Shaping a minibinder for a YdhG-like protein

A binder for this site has to cover aromatic and methionine side chains on a sheet and its adjoining loops, while also accommodating the histidines, lysines and arginines among and around them. Covering nonpolar surface is generally favorable, but polar groups that lose their water need new partners. The target is a YdhG-like domain-containing protein from Eubacteriales, and the binder is a helical protein of 66 residues.

Target sequence: MKERLNEVEVYLRQLEGSPKEWEEIFIDYMRKNYPDLEEVMSFQMPTYKLGSGKERNYISFGVAKNHFSLHSMDFEYITQMKEKLSKPGRGKGCVNVPFDKPCEREILFKAIDDIIERKITCVYGK

Starting binder: SRRARLRARYRELQRKIDAAYPISLVLRALARATGDDDVAEKIFGYFDTMAEYQFEMLYIEELLAQ

Backbone model:
């Protein structure tokens, strides 16, 4: 266990308010339920590496001024999620949940579990 | 050779990330200054694209390790 060199912890210290609260909620969820997944900072987002080879995917957690975002290469799942969310945004690989809609967090928890279980096959080199 | 092509693709992906990253920094500074939802959407688009490239690079690393 590293006390001070974890990039995710450094990132969290720079946040405050709802962005920090929501990042902590989802990071804690991942650490409790999926402790074996590699946790990294990728492009300014806490990121969890999934699978290997052609089944390699990720889940990342982003924050903006007024919303939290869930990111993944499981584009089919991401697209389906948008029907269940109030303000999902237009991103191909992400969905947004406003900080003032905490009831929608349950949709994100289910998405995390489902995406991890789906083991999608990614086509690289397009 | 196949390994040469993999290394060339790896370098190409790295160059694409290197090109996009400075743009993402400019957009982040702009988003901070304005609080603009459209700018935030573009930033996440750049991050998602760079993550796709990075994950292809991880796959290439696995192939080259064989």
């Amino acid at each position: 266990m590293k006390e001070r060199l974890n990039e995710v912890e450094v990132y969290l210290r720079q946040l405050e308010g709802s962005p920090k609260e929501w990042e902590e909620i989802f990071i804690d969820y991942m650490r409790k339920n999926y402790p074996d997944l590699e946790e990294v900072m990728s492009f300014q987002m806490p990121t969890y590496k999934l699978g290997s080879g052609k089944e390699r995917n990720y889940i990342s957690f982003g924050v903006a001024k007024n919303h939290f975002s869930l990111h993944s290469m499981d584009f089919e799942y991401i697209t389906q999620m948008k029907e269940k969310l109030s303000k999902p945004g237009r991103g191909k690989g992400c969905v947004n949940v406003p900080f003032d809609k905490p009831c929608e967090r349950e949709i994100l928890f289910k998405a995390i579990d489902d995406i991890i279980e789906r083991k999608i096959t990614c086509v690289y080199g397009k | 050779s196949r390994r040469a092509r993999l290394r060339a693709r790896y370098r190409e992906l790295q160059r694409k990330i290197d090109a996009a990253y400075p743009i993402s920094l400019v957009l982040r500074a702009l988003a901070r200054a304005t609080g603009d939802d459209d700018v935030a959407e573009k930033i996440f688009g750049y991050f998602d694209t760079m993550a796709e490239y990075q994950f292809e690079m991880l796959y290439i690393e696995e192939l080259l390790a064989q």

Every structure and outcome here expresses how a computational model sees the interface, and none is a laboratory measurement.

The binder starts with its second helix lying across the site. Its Phe44, Phe47 and Asp48 sit near target Met45 and His71, with binder Glu41 reaching target Arg90 at one end and binder Glu62 reaching target Arg56 at the other. The first helix touches target Phe43 and Gln44. Each trial mutates the parent, meaning the best design so far, and is compared with it. Mutations always refer to the binder and are carried forward only when they improve on the parent.

Q: What does D48E do to the starting design?

A: Computed binding goes down sharply. Binder Asp48 rests against target His71 and hydrogen bonds to it, whereas the Glu48 variant cannot be placed reliably. The charge is unchanged, so the extra methylene may push the carboxylate beyond its useful position.

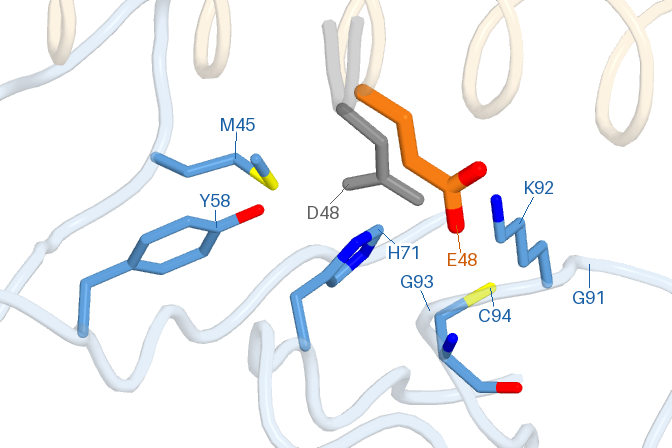
D48E near target Met45, Tyr58 and His71, with the old side chain gray, the new one orange and target residues blue, as in all the close-ups. Dashes in these pictures mark polar contacts in a single prediction; the description keeps to bonds found in a majority of the models.

Q: How does E41R/E52A fare?

A: The pair is predicted to be very damaging. In the parent, Glu41 hydrogen bonds to the backbone of target Arg90 and Gly91, and Glu52 lies against target Met73 and Phe75. The variant's position is uncertain. An arginine facing Arg90 could be repelled, but this trial cannot separate the two mutations.

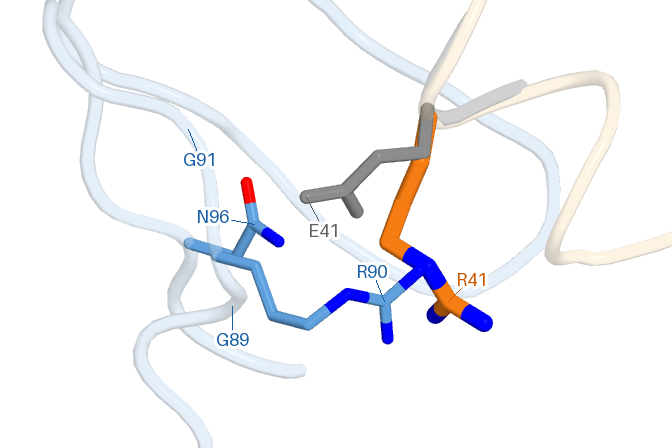
E41R, with the variant laid onto the parent's pose, beside target Arg90, Gly91 and Asn96.

Q: What follows from F55E/L58E?

A: Computed binding drops a long way, and no dependable complex emerges. Binder Phe55 ordinarily covers target Lys49, Arg56, Asn57 and Tyr58, while binder Leu58 leans on Arg56. Despite the positive charges nearby, two carboxylates together may be a poor replacement for that nonpolar cover.

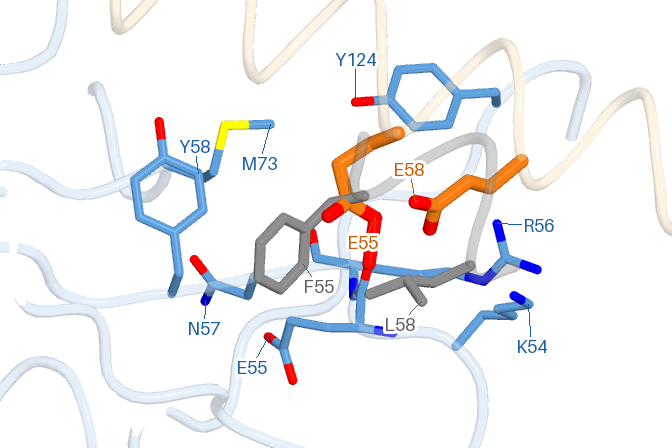
F55E/L58E with target Arg56, Asn57, Tyr58 and Met73.

Q: What happens when F47Y adds a hydroxyl?

A: Computed binding goes down. Tyr47 keeps the ring's contacts with target Phe43, Gln44 and Met45 and adds a hydrogen bond to Gln44. Other contacts shift, with some gains, but binder Ile17 leaves target Phe43 and binder Asp48 fits less closely against target His71. The new bond apparently does not repay the rearrangement.

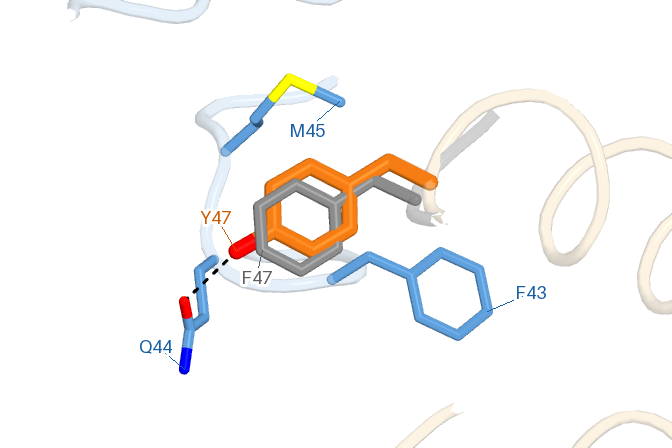
F47Y beside target Phe43, Gln44 and Met45.

Q: What is the effect of E41Q/E56S?

A: It is predicted to be severely damaging. The parent's Glu41 bonds to the backbone of target Arg90 and Gly91, and its Glu56 touches target Tyr124 and bonds to the backbone of Gly125. Losing either acid could matter, and without a trustworthy model of the variant their effects remain unresolved.

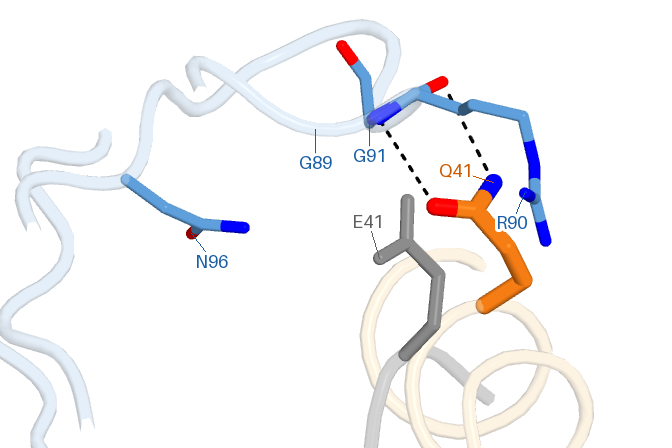
E41Q near target Gly89, Arg90, Gly91 and Asn96.

Q: How does F44L/Y59P compare with the parent?

A: Computed binding falls steeply, leaving the binder's placement unclear. Binder Phe44 normally fits against target Met45, Gly62, Val63 and His71, and binder Tyr59 against target Gly53, Lys54 and Tyr124. Leucine lacks a flat aromatic face and proline tends to disrupt helices, so either could be responsible.

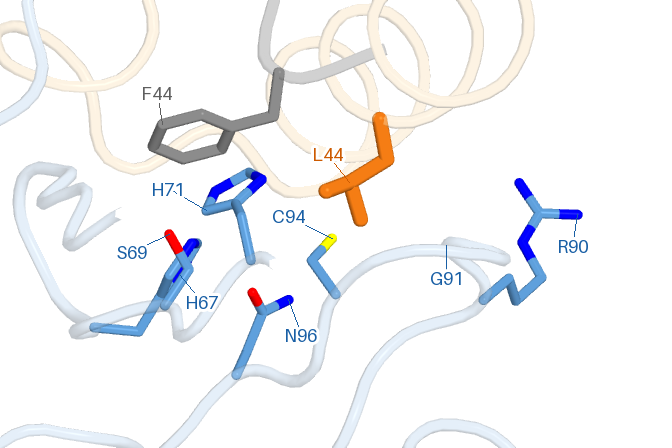
F44L among target His67, Ser69, His71 and Cys94.

Q: What about D48S?

A: Serine is predicted to be highly damaging, and the variant has no well-defined bound arrangement. Its short, neutral side chain probably cannot reproduce the aspartate's hydrogen bond to target His71. Taken with D48E, this suggests that both reach and charge matter here.

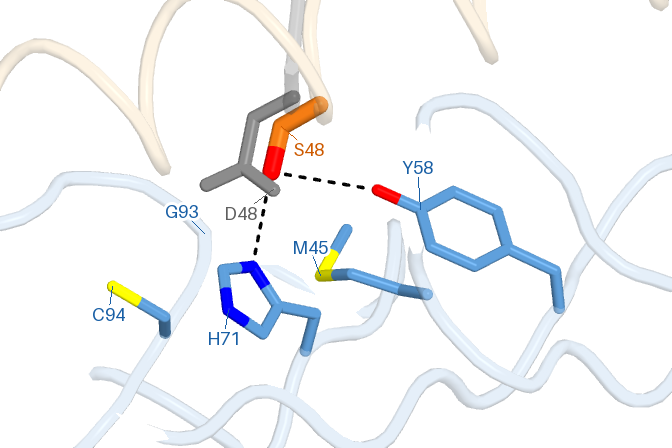
D48S with target Tyr58, His71 and Gly93.

Q: What comes of F44S/F47Y?

A: Computed binding goes far down. Ser44 only grazes target Gly91, Cys94 and Asn96, giving up the broad contact of the phenylalanine. Tyr47 meets target Phe43, Met45 and His71 and hydrogen bonds to Ser60. The loss exceeds that of F47Y alone, which suggests that removing the ring at 44 adds a cost of its own.

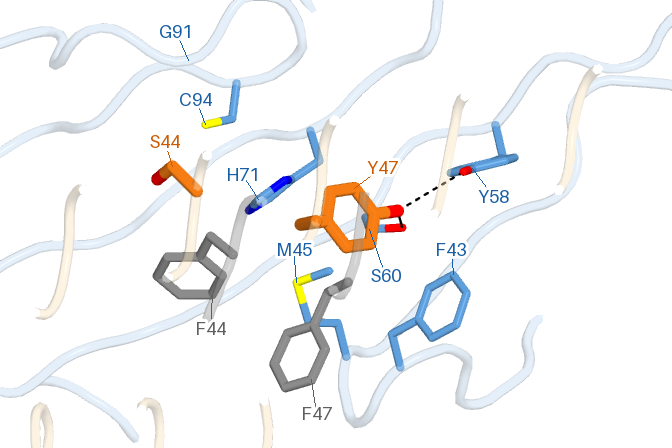
F44S/F47Y near target Phe43, Met45, Ser60, His71 and Cys94.

Q: How does the design respond to F55G/Y59L?

A: The combination is predicted to be strongly damaging, with no reliable complex to inspect. It removes the binder rings that lie against target Arg56 and Tyr58 and along target Gly53 and Lys54. Lost packing is one plausible cause, and the flexibility that glycine brings to a helix is another.

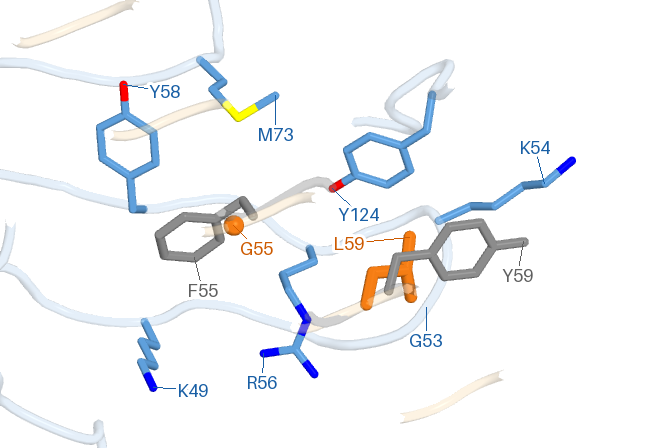
F55G/Y59L, superimposed on the parent's pose, with target Gly53, Lys54, Arg56 and Tyr58.

Q: What does A51M/F55M do?

A: Computed binding goes up, and this variant becomes the parent. Met51 retains the alanine's contacts with target Phe43 and Tyr58 and also reaches Ser42. Met55 stays against target Arg56 and Tyr58, exchanging Lys49 and Asn57 for Met73. Flexible nonpolar chains may fit around Tyr58 more closely, though neither mutation can be credited alone.

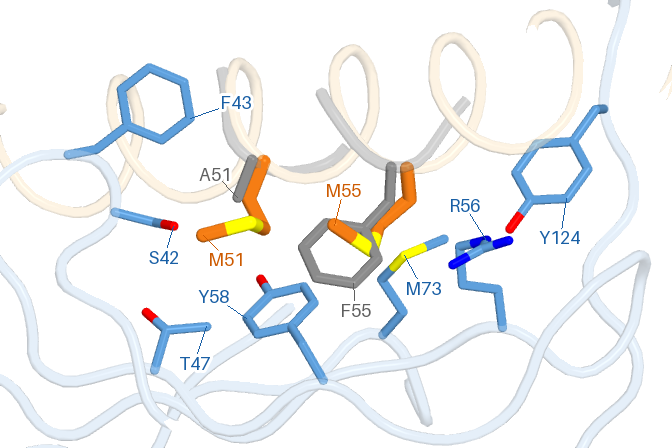
A51M/F55M with target Ser42, Phe43, Arg56, Tyr58 and Met73.

Q: On this new parent, what is the effect of L58G?

A: It is predicted to be tolerated, with no clear gain, so Leu58 stays. The leucine rests on target Arg56, which glycine hardly reaches. That nonpolar contact therefore seems to contribute little.

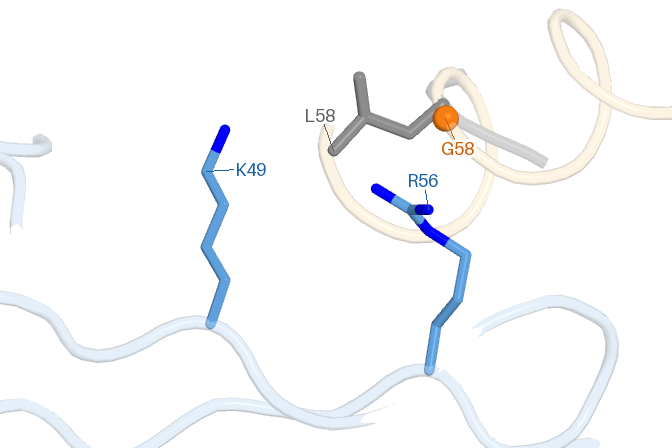
L58G beside target Lys49 and Arg56.

Q: What happens when E62Q turns an acid into an amide?

A: Computed binding goes down. Gln62 keeps the hydrogen bond to the backbone of target Gly53, but the salt bridge to target Arg56 becomes an ordinary hydrogen bond. Binder Glu56 also loses its bond to target Gly125. Since glutamine and glutamate are so alike in shape, the missing charge is the likely cause.

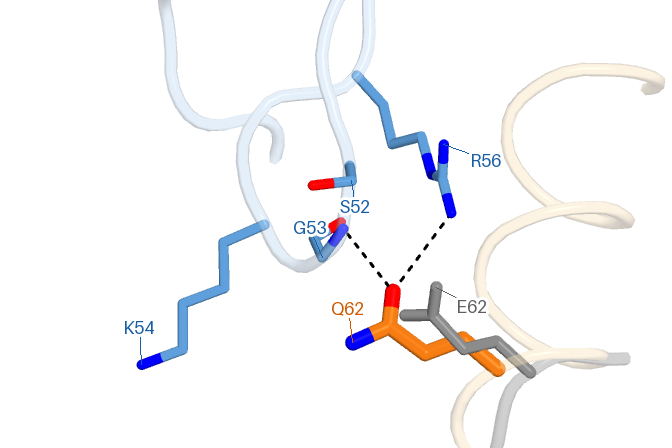
E62Q near target Ser52, Gly53, Lys54 and Arg56.

Q: How does M51Y fare?

A: Tyrosine is predicted to be very damaging. It keeps the methionine's contacts with target Ser42, Phe43 and Tyr58, adds Met45, Thr47 and Ser60, and hydrogen bonds to Thr47, Ser60 and the Ser42 backbone. Binder Glu56 loses its bond to target Gly125, but the contacts do not explain so large a fall. Crowding or the cost of burying a hydroxyl may contribute.

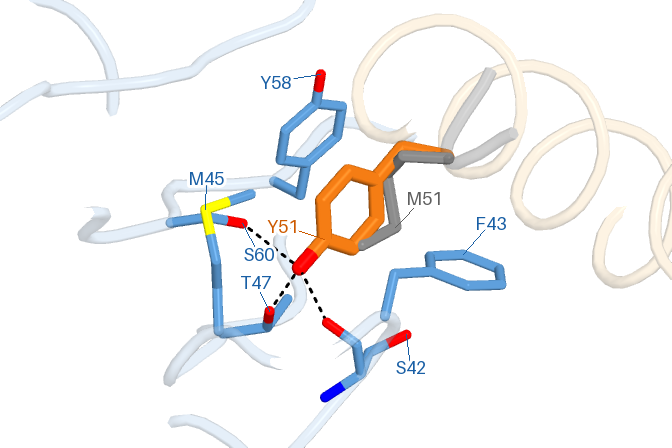
M51Y among target Ser42, Phe43, Thr47, Tyr58 and Ser60.

Q: What does E52A do by itself?

A: Computed binding holds about level, and the parent is kept. Ala52 still touches target Met73 but loses Phe75, and binder Glu56 and Tyr59 give up their contacts around target Tyr124 and Gly125. These contacts appear dispensable. The result also casts suspicion on E41R in the earlier pair, although the parent differs.

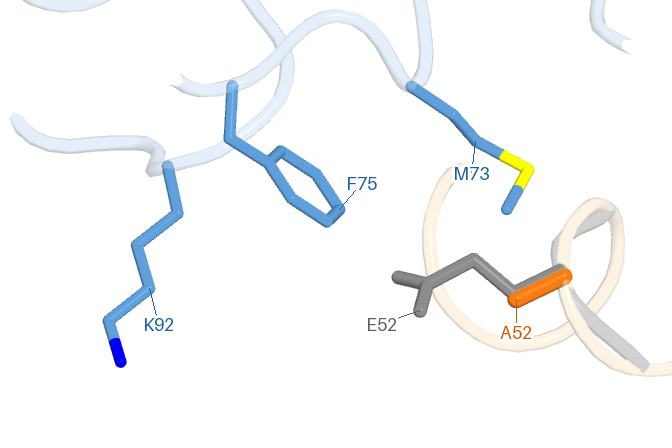
E52A with target Met73, Phe75 and Lys92.

Q: What follows from D37T/D48H?

A: Computed binding goes down heavily. Binder Asp37 only brushes target Asn66 and His67, and Thr37 finds no lasting partner. His48 loses the hydrogen bond to target His71 and merely skims Tyr58 and Lys92, while binder Met55 comes away from target Tyr58 and Met73. The earlier results at 48 make D48H the likelier cause, without clearing D37T.

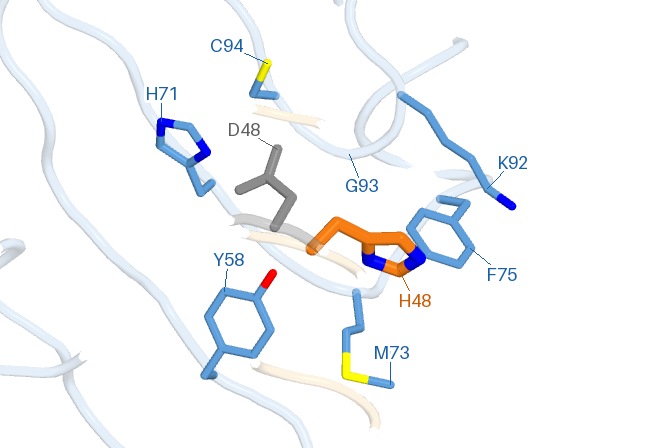
D48H near target Tyr58, His71 and Lys92.

Q: What happens when M50Y introduces a ring?

A: The mutation is predicted to be tolerated but brings no advantage, so it is not kept. Like methionine, Tyr50 lies against target Phe43. On the binder's first helix, Tyr21 loses touch with Phe43 as Ala20 and Ser24 gain it, and Ser24 bonds to target Gln44.

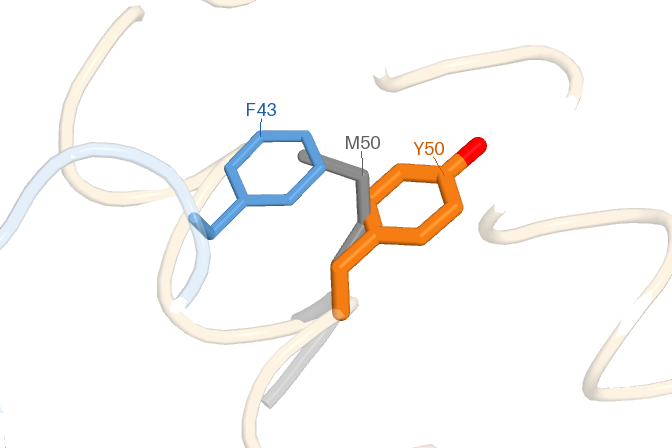
M50Y beside target Phe43.

Q: And what of M50V?

A: Computed binding is essentially unchanged, and Met50 remains. Valine also touches target Phe43. Binder Ala20 and Ser24 gain contact with that ring as Ile17, Met51 and Gln54 lose it. Evidently the model allows several comparable ways to cover Phe43.

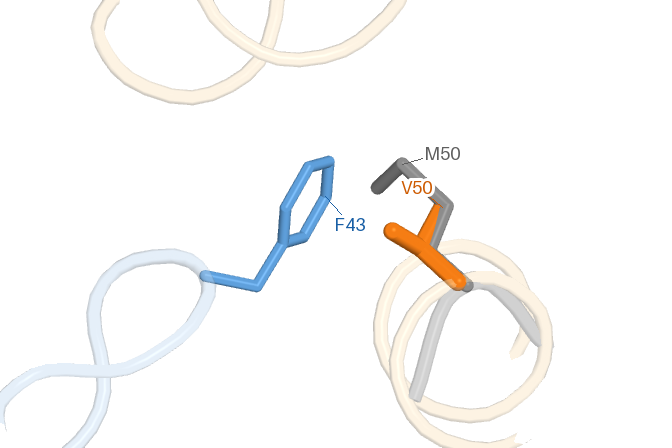
M50V next to target Phe43.

Q: What does L58E do by itself?

A: It is predicted to be advantageous and is carried forward. Glu58 lies along target Arg56 as leucine does and adds a salt bridge to target Lys49. Binder Met55 gains target Asn57, while binder Arg28 loses its bond to target Gln44 and binder Glu56 leaves target Tyr124 and Gly125. The new charge pair probably outweighs those losses. In hindsight, F55E looks the likelier problem in F55E/L58E, though that trial has a different parent.

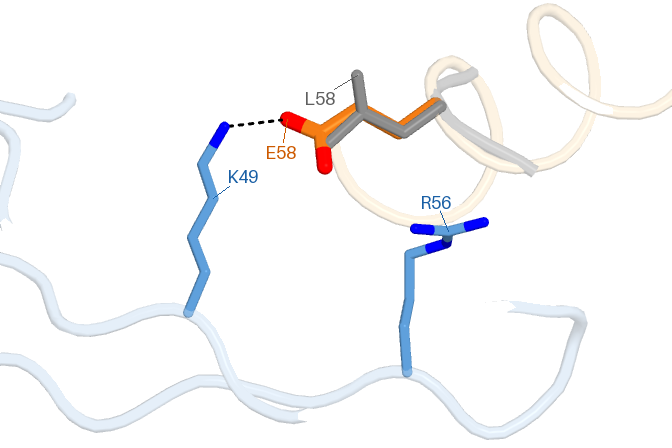
L58E with target Lys49 and Arg56.

The best design overall carries A51M/F55M/L58E, and its computed binding is far above that of the start.

Final binder: SRRARLRARYRELQRKIDAAYPISLVLRALARATGDDDVAEKIFGYFDTMMEYQMEMEYIEELLAQ

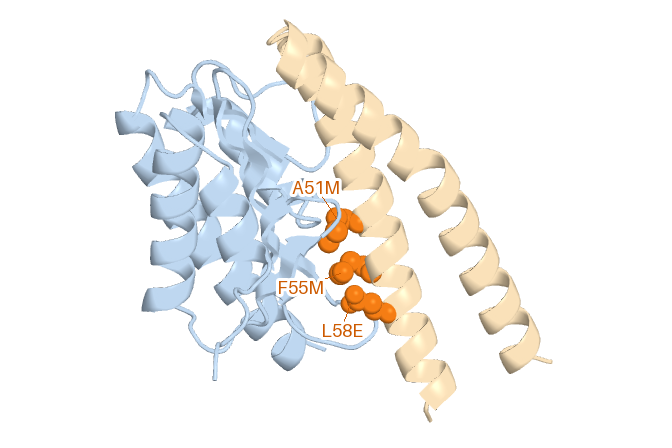
The whole final complex, with the target pale blue, the binder pale orange and the side chains of A51M/F55M/L58E as orange spheres.

For this target, the predictions favor a helix with a nonpolar center and one closely fitted acid within it. Binder Phe44 and Phe47 cover the surface around target Met45 and His71, and binder Asp48 hydrogen bonds to that histidine. Methionines at binder positions 51 and 55, favored as a pair, continue the cover around target Tyr58.

Toward the ends of the site, the predictions favor acids: binder Glu58 for target Lys49, binder Glu62 for target Arg56 and, on evidence from paired mutations only, binder Glu41 for the backbone at target Arg90. Binder Tyr59 is likewise changed only in pairs, so keeping it is the cautious choice. There is more freedom at position 50, which accepts tyrosine or valine, and at 52, which accepts alanine.

The predictions argue against replacing Asp48, shrinking Phe44, putting tyrosine at 47 or 51, neutralizing Glu62 and, less certainly, placing glutamate or glycine at 55. In the center, they prefer nonpolar side chains that fit the space over tyrosines that offer additional hydrogen bonds.